# A nanobody against the helix and strand of an ACT domain

The nanobody covered a helix, a neighbouring strand and the loop between them on its target, an ACT domain-containing protein from Gammaproteobacteria. All structures and effects described here came from computation, not experiment.

Target sequence: MPRNGGPRLAIVNANVPHMIERISKAISGAGINIMDMLNKSRGDIACTLVDTAASVSAETVAQISDIEGVLGVRVL

Starting nanobody: QVQLQESGGGLVAAGGSLRLSCAASGNTDSILNIGWYRQAPGKERELVASIFSDGDIIYADSVKGRFTISRDNAKNTVYLAMASLKPEDTAVYYCAALVLIGLDAPIGPQRFTRYWGQGTQVTVSS

Predicted structure:
Amino acid sequence: MPRNGGPRLAIVNANVPHMIERISKAISGAGINIMDMLNKSRGDIACTLVDTAASVSAETVAQISDIEGVLGVRVL
Amino acid sequence: QVQLQESGGGLVAAGGSLRLSCAASGNTDSILNIGWYRQAPGKERELVASIFSDGDIIYADSVKGRFTISRDNAKNTVYLAMASLKPEDTAVYYCAALVLIGLDAPIGPQRFTRYWGQGTQVTVSS
């Protein structure tokens, strides 16, 4: 997914059903608008890239990290 | 591709009620979530309410207990029932959907992008 210059999260997650929904719900619940999202899986692991309209707070990163199946979150 | 058409905005007195509608057309089976955002003058666009394909609903704290989102799948239409309206609710309200636009796994990555309606003005007079 090409960069648009805005905020981006890189999420490593288990490749299990409903992970995209869980991640999207957490970000939306924090009041953050998702602009674009890409999910690419390989075996039991997936990477989810999320472009947001606004910067993501450390509190929101922690919320995403606590989602069952999320293995790591980085702000890029 | 998805097209979103809002309706139901207008002028209403404080304490009143209004119902917004968003008709979705096109590739509606690919919608992950659909809902409402609003933008007041000089402010950033903020989430109001969103409903997910599995039926889960998210509300902004500022509207909980006053606003209700619902969906009629047969009509591909999402509604926002707004009650106990305050002047602070004055904004342009946008229907928005997050939609799958890429190839399906496992062959390729899944990509989602946001589609927006044109917006409908809601004005709450004091």
């Amino acid at each position: 997914m090409p960069r648009n210059g805005g905020p981006r999260l890189a999420i490593v997650n288990a490749n299990v059903p409903h992970m995209i929904e869980r991640i999207s719900k957490a970000i939306s619940g924090a009041g953050i608008n998702i602009m674009d999202m890409l999910n690419k899986s390989r075996g039991d692991i997936a990477c989810t890239l999320v472009d947001t309209a606004a910067s993501v707070s450390a509190e929101t990163v922690a919320q995403i990290s606590d989602i069952e199946g999320v293995l790591g979150v980085r702000v890029l | 591709q998805v097209q979103l058409q809002e309706s139901g905005g207008g002028l209403v007195a404080a304490g009143g009620s209004l119902r917004l509608s968003c008709a979705a057309s096109g590739n509606t089976d690919s919608i992950l979530n659909i809902g409402w955002y609003r933008q007041a003058p000089g402010k950033e666009r903020e989430l109001v309410a969103s409903i997910f394909s599995d039926g889960d609903i998210i509300y902004a704290d500022s509207v909980k207990g006053r606003f209700t989102i619902s969906r009629d799948n047969a009509k591909n239409t999402v509604y926002l029932a707004m009650a106990s309206l305050k002047p602070e609710d004055t904004a342009v309200y946008y229907c928005a959907a997050l939609v799958l636009i890429g190839l399906d796994a496992p062959i390729g990555p899944q990509r989602f992008t946001r589609y927006w309606g044109q917006g409908t003005q809601v004005t709450v007079s004091s």

On the target, the site ran from I20 to G29 along the helix, through loop residues N33 and I34, and from M35 to S41 along the strand. Numbering is sequential along each chain and follows no antibody scheme. Each variant was made from the template, meaning the best design so far.

## 1. Q110N

Binder Q110, in CDR3, made a backbone-to-backbone hydrogen bond with target N39. Placed in the template, Q110N shifted predicted binding unfavorably. The variant could not be positioned reliably, leaving it unclear why a shorter amide mattered.

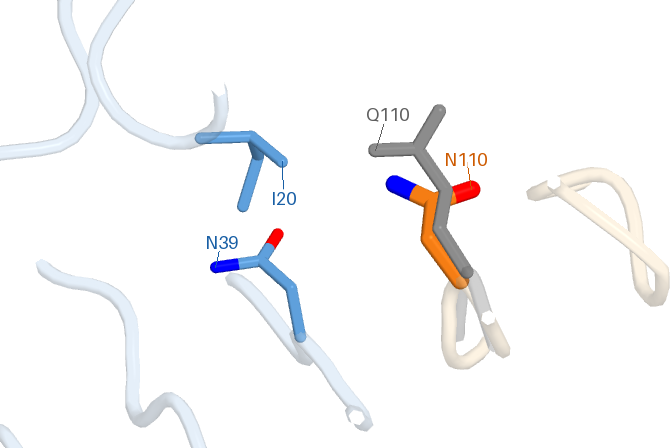
Q110N near target I20 and N39, with the old side chain gray, the new one orange and target residues blue. The close-ups each come from a single predicted structure, whose polar contacts are dashed; the description keeps to bonds found in a majority of the models.

## 2. L32I and R114Y

Binder L32, in CDR1, rested against target E21, while R114, in CDR3, hydrogen-bonded to target N33 and the backbones of I34 and M35. The variant's predicted affinity decreased. No dependable pose emerged, and the replacements could not be judged separately.

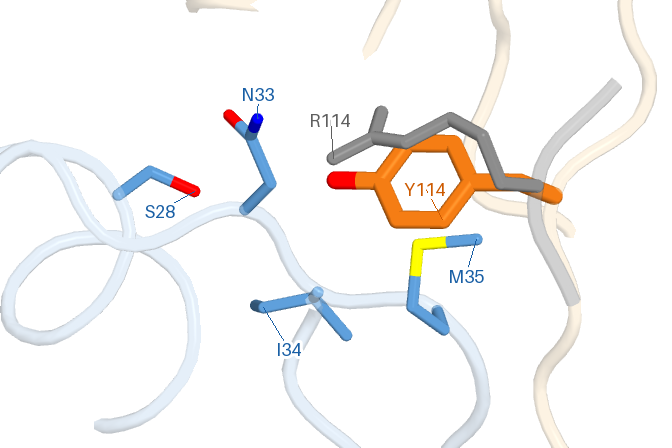
R114Y near target S28, N33, I34 and M35.

## 3. R114Y

Here binder R114, with its bonds to target N33, I34 and M35, was replaced alone. Computed binding was much weaker, again with an uncertain pose. Tyrosine was therefore harmful by itself, perhaps because its broad ring fitted poorly where the target's loop met the strand.

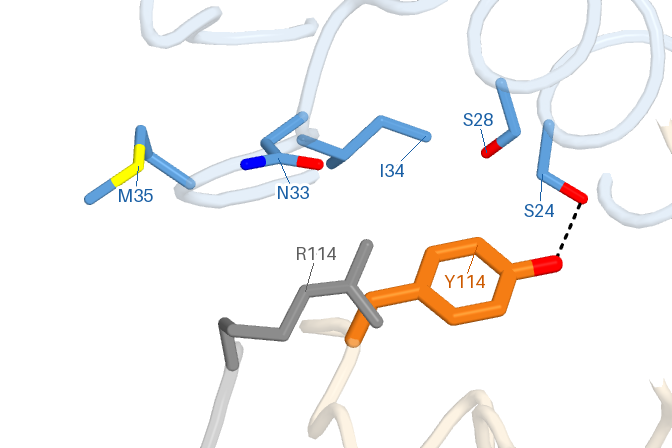
R114Y near target S24, S28, N33, I34 and M35.

## 4. P109Q and F112R

In CDR3, binder P109 touched target K40, while F112 lay against target I20 and M37 and bonded to the M37 backbone. Together, the replacements shifted predicted binding sharply for the worse. No reliable pose resulted. Putting a charge on a hydrophobic patch was a plausible cause, although P109Q may have contributed.

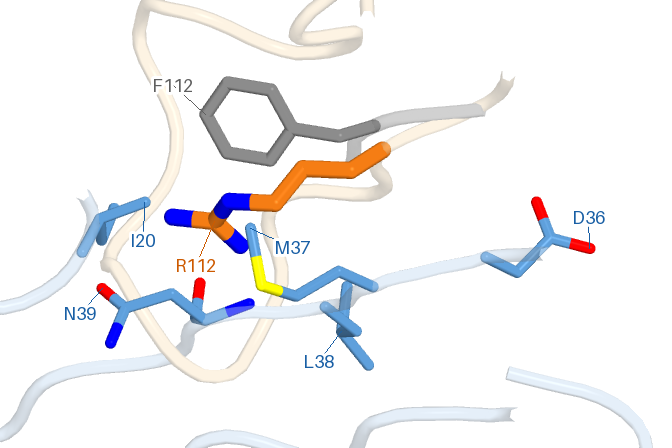
F112R, laid onto the template's pose, near target I20, M37 and N39.

## 5. D54Q and L98F

Binder D54, in CDR2, formed a salt bridge with target K25, and L98, in CDR3, contacted target I34. The variant's predicted affinity fell greatly, and its placement was uncertain. Either the lost charge or crowding by the larger ring could have been responsible.

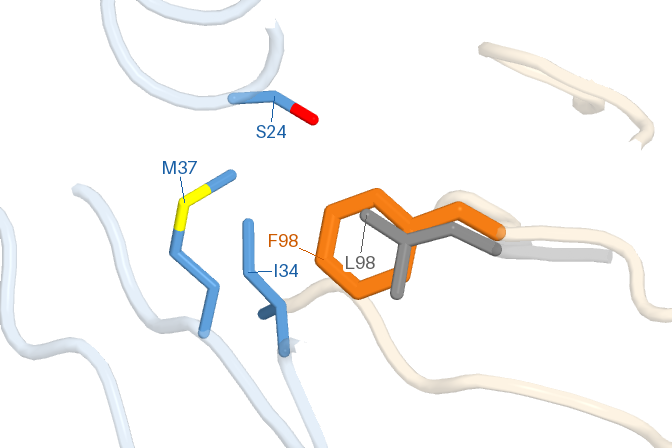
L98F near target S24, I34 and M37.

## 6. I107S and F112W

Binder I107, in CDR3, had no lasting target contact, whereas F112 covered target I20 and M37. Computed binding was tighter, and both replacements entered the template.

W112 kept that packing and the M37 backbone bond and also reached target N39, although binder N33 lost a hydrogen bond to target S24. S107 found no steady partner. The larger ring's wider coverage was thus the likelier explanation, but it was not tested alone.

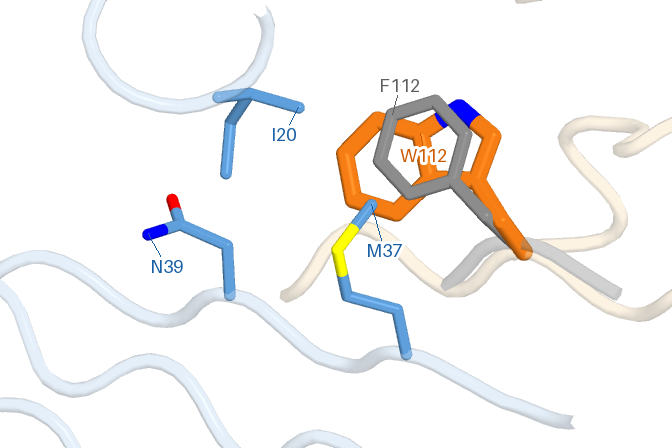
F112W near target I20, M37 and N39.

## 7. R114P

In this template, binder R114 bonded to target N33, I34 and M35 and also leaned on M35. R114P left predicted binding about where it was and was not carried forward.

Proline kept only the M35 packing. Hydrogen bonds from binder Y37 to target N33, and from binder T113 to target M35 and D36, also disappeared. The contacts did not explain this tolerance, though proline's rigidity may have offset the losses.

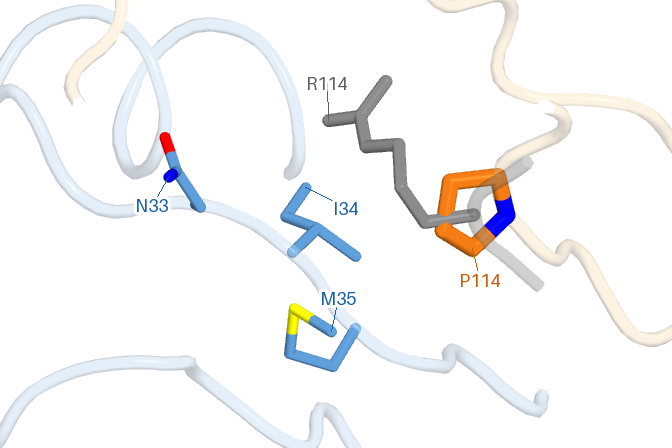
R114P near target N33, I34 and M35.

## 8. I58V and L98I

Binder I58, in CDR2, sat against K25, S28 and G29 of the target helix, and binder L98 met target I34. The variant's predicted affinity dropped steeply, with no trustworthy pose. Both replacements preserved hydrophobicity, suggesting that size or branching mattered at one or both positions.

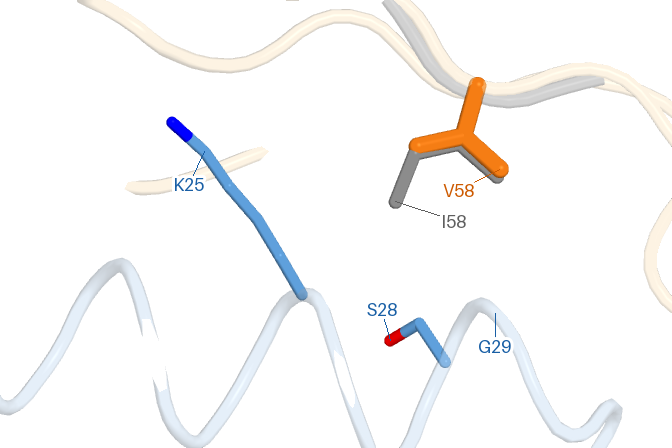
I58V, laid onto the template's pose, near target K25, S28 and G29.

## 9. R114K

Binder R114 still spanned target N33, I34 and M35. With lysine there, computed binding was tighter, and R114K joined the template.

Lysine preserved all of arginine's contacts, while binder T113 lost its bond to the target M35 backbone. No new contact explained the gain; the slimmer cationic side chain may simply have fitted more easily.

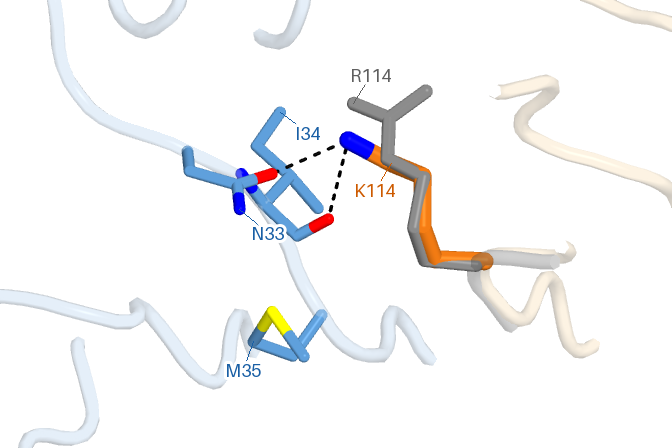
R114K near target N33, I34 and M35.

## 10. Q110R and T113L

In CDR3, binder Q110 paired with the backbone of target N39, and T113 hydrogen-bonded to target D36. The replacements shifted predicted binding favorably, and both were kept.

R110 retained the backbone bond and added a hydrogen bond to N39. L113 packed against D36 instead of bonding to it, and binder R111 lost contact with target M1. Arginine's reach plausibly helped, but the pair left each replacement's share unresolved.

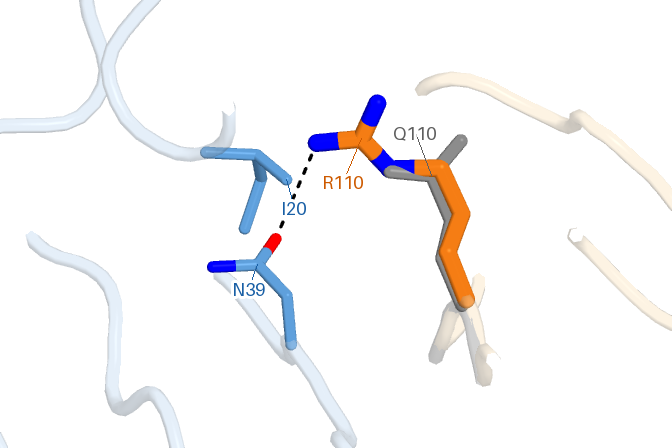
Q110R near target I20 and N39.

## 11. F52P

Binder F52, in CDR2, lay across S24 and K25 of the target helix. The F52P variant's predicted affinity decreased greatly, and no convincing pose remained. Proline probably removed useful aromatic packing and may also have distorted the CDR2 backbone.

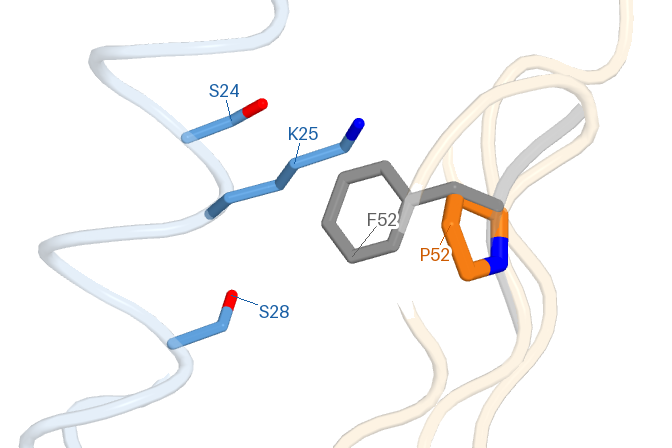
F52P, laid onto the template's pose, near target S24, K25 and S28.

## 12. P106I and R111Q

In CDR3, binder P106 grazed target S41, and R111 formed a salt bridge with target D36. Computed binding was much weaker.

I106 made no persistent contact. Q111 hydrogen-bonded to D36 and touched target L38, while binder Y37 lost its bond to target N33. A neutral amide may have substituted poorly for the charge pair, though removing proline could also have loosened the loop.

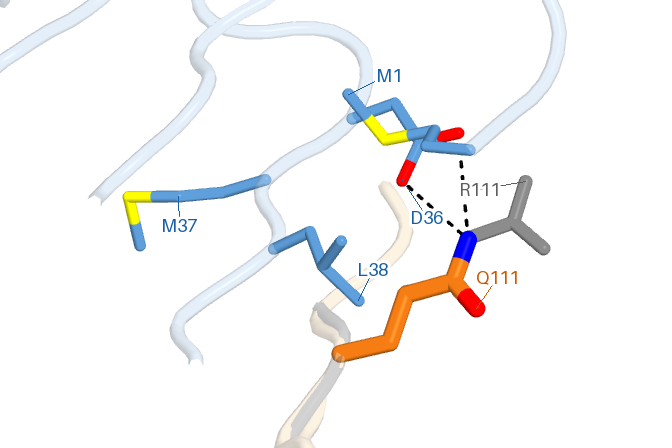
R111Q near target M1, D36, M37 and L38.

## 13. N33Y and D54Y

The binder's own N33, in CDR1, brushed target S28, and binder D54 paired with target K25. Placed in the template, the two tyrosines shifted predicted binding unfavorably.

Y33 made only glancing contact with target S24, S28 and I34, and Y54 rested on target E21. Binder Y37 lost its bond to target N33. The new packing apparently did not repay the loss of that bond and the salt bridge.

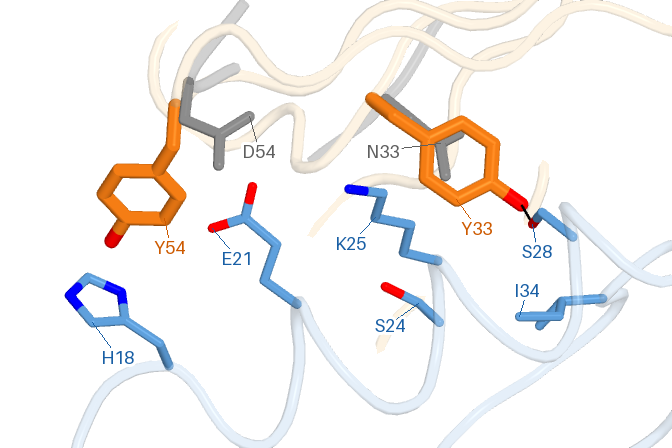
D54Y and N33Y near target E21, S24, K25, S28 and I34.

## 14. R110L

Binder R110 held target N39 through both backbone and side chain. The R110L variant's predicted affinity fell sharply.

Leucine kept only the backbone bond, while binder P109 gained contact with target L38. This suggested that arginine's polar, charged tip was worth more than the added packing.

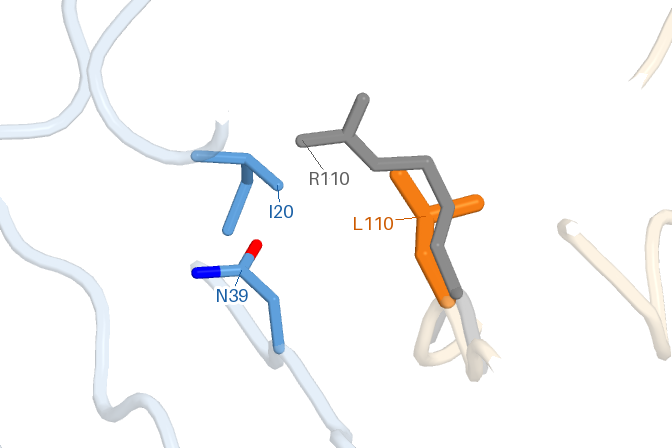
R110L near target I20 and N39.

## 15. W112F and K114L

Binder W112 covered target I20, M37 and N39, and K114 engaged target N33, I34 and M35. Computed binding was far weaker.

Both positions kept their backbone pairing with the strand, but F112 no longer reached N39, and L114 lost the bonds to target N33 and I34. Proline had shed those same bonds without penalty in an earlier template, so the smaller ring was a reasonable suspect, though an unproven one.

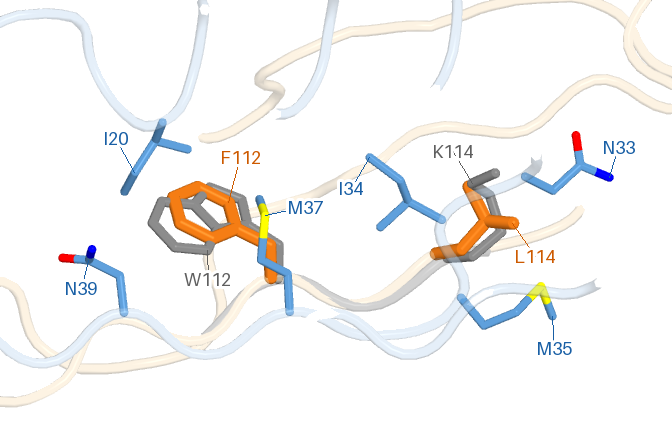
W112F and K114L near target I20, N33, I34, M35, M37 and N39.

## 16. R110P

Proline replaced binder R110, whose backbone and side chain both bonded to target N39. This shifted predicted binding strongly for the worse.

As with leucine, only the backbone bond survived, and binder P109 picked up target L38. Together with the earlier asparagine result, this pointed to a preference for a long polar side chain.

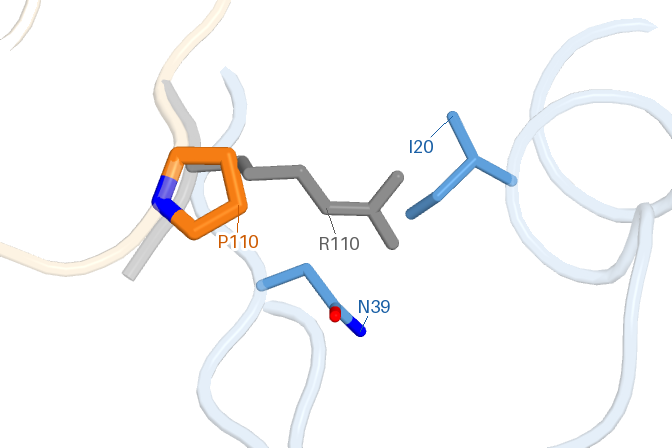
R110P near target I20 and N39.

## The resulting design

The best design was variant 10, carrying I107S, Q110R, F112W, T113L and R114K, all in CDR3. It was predicted to bind far better than the starting nanobody, with a confidently modelled interface.

Final nanobody: QVQLQESGGGLVAAGGSLRLSCAASGNTDSILNIGWYRQAPGKERELVASIFSDGDIIYADSVKGRFTISRDNAKNTVYLAMASLKPEDTAVYYCAALVLIGLDAPSGPRRWLKYWGQGTQVTVSS

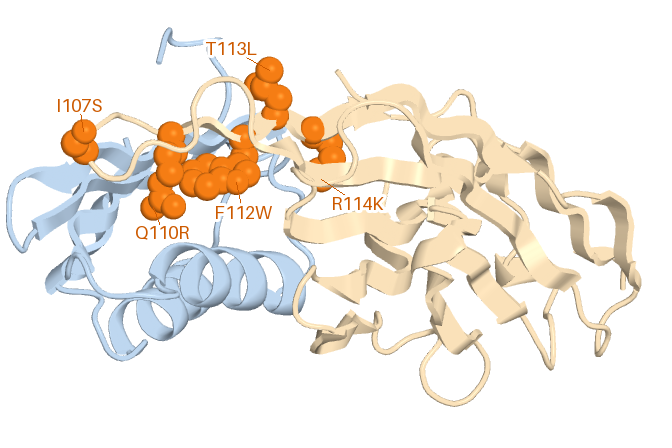
The whole final complex, with the target pale blue, the binder pale orange and side chains that differ from the start as orange spheres.

## What this target wants from a binder

The predictions favored a CDR3 whose backbone at 110, 112 and 114 paired with target N39, M37 and M35. On that frame they preferred a long polar arginine at 110, a positive charge at 111 facing target D36, tryptophan at 112 over target I20 and M37, and lysine at 114. Leucine was accommodated at 113.

Along the target helix, the favored design kept binder F52 and I58 for packing, with acidic D54 and D56 around target K25. At the loop, binder L98 covered target I34, while framework Y37 and W116 met target N33.

Single replacements argued against asparagine, leucine or proline at binder position 110, tyrosine at 114 and proline at 52. Less certainly, because they came from paired replacements, the predictions also disfavored neutralizing 54 or 111, charging or shrinking 112, and reshaping 58 or 98.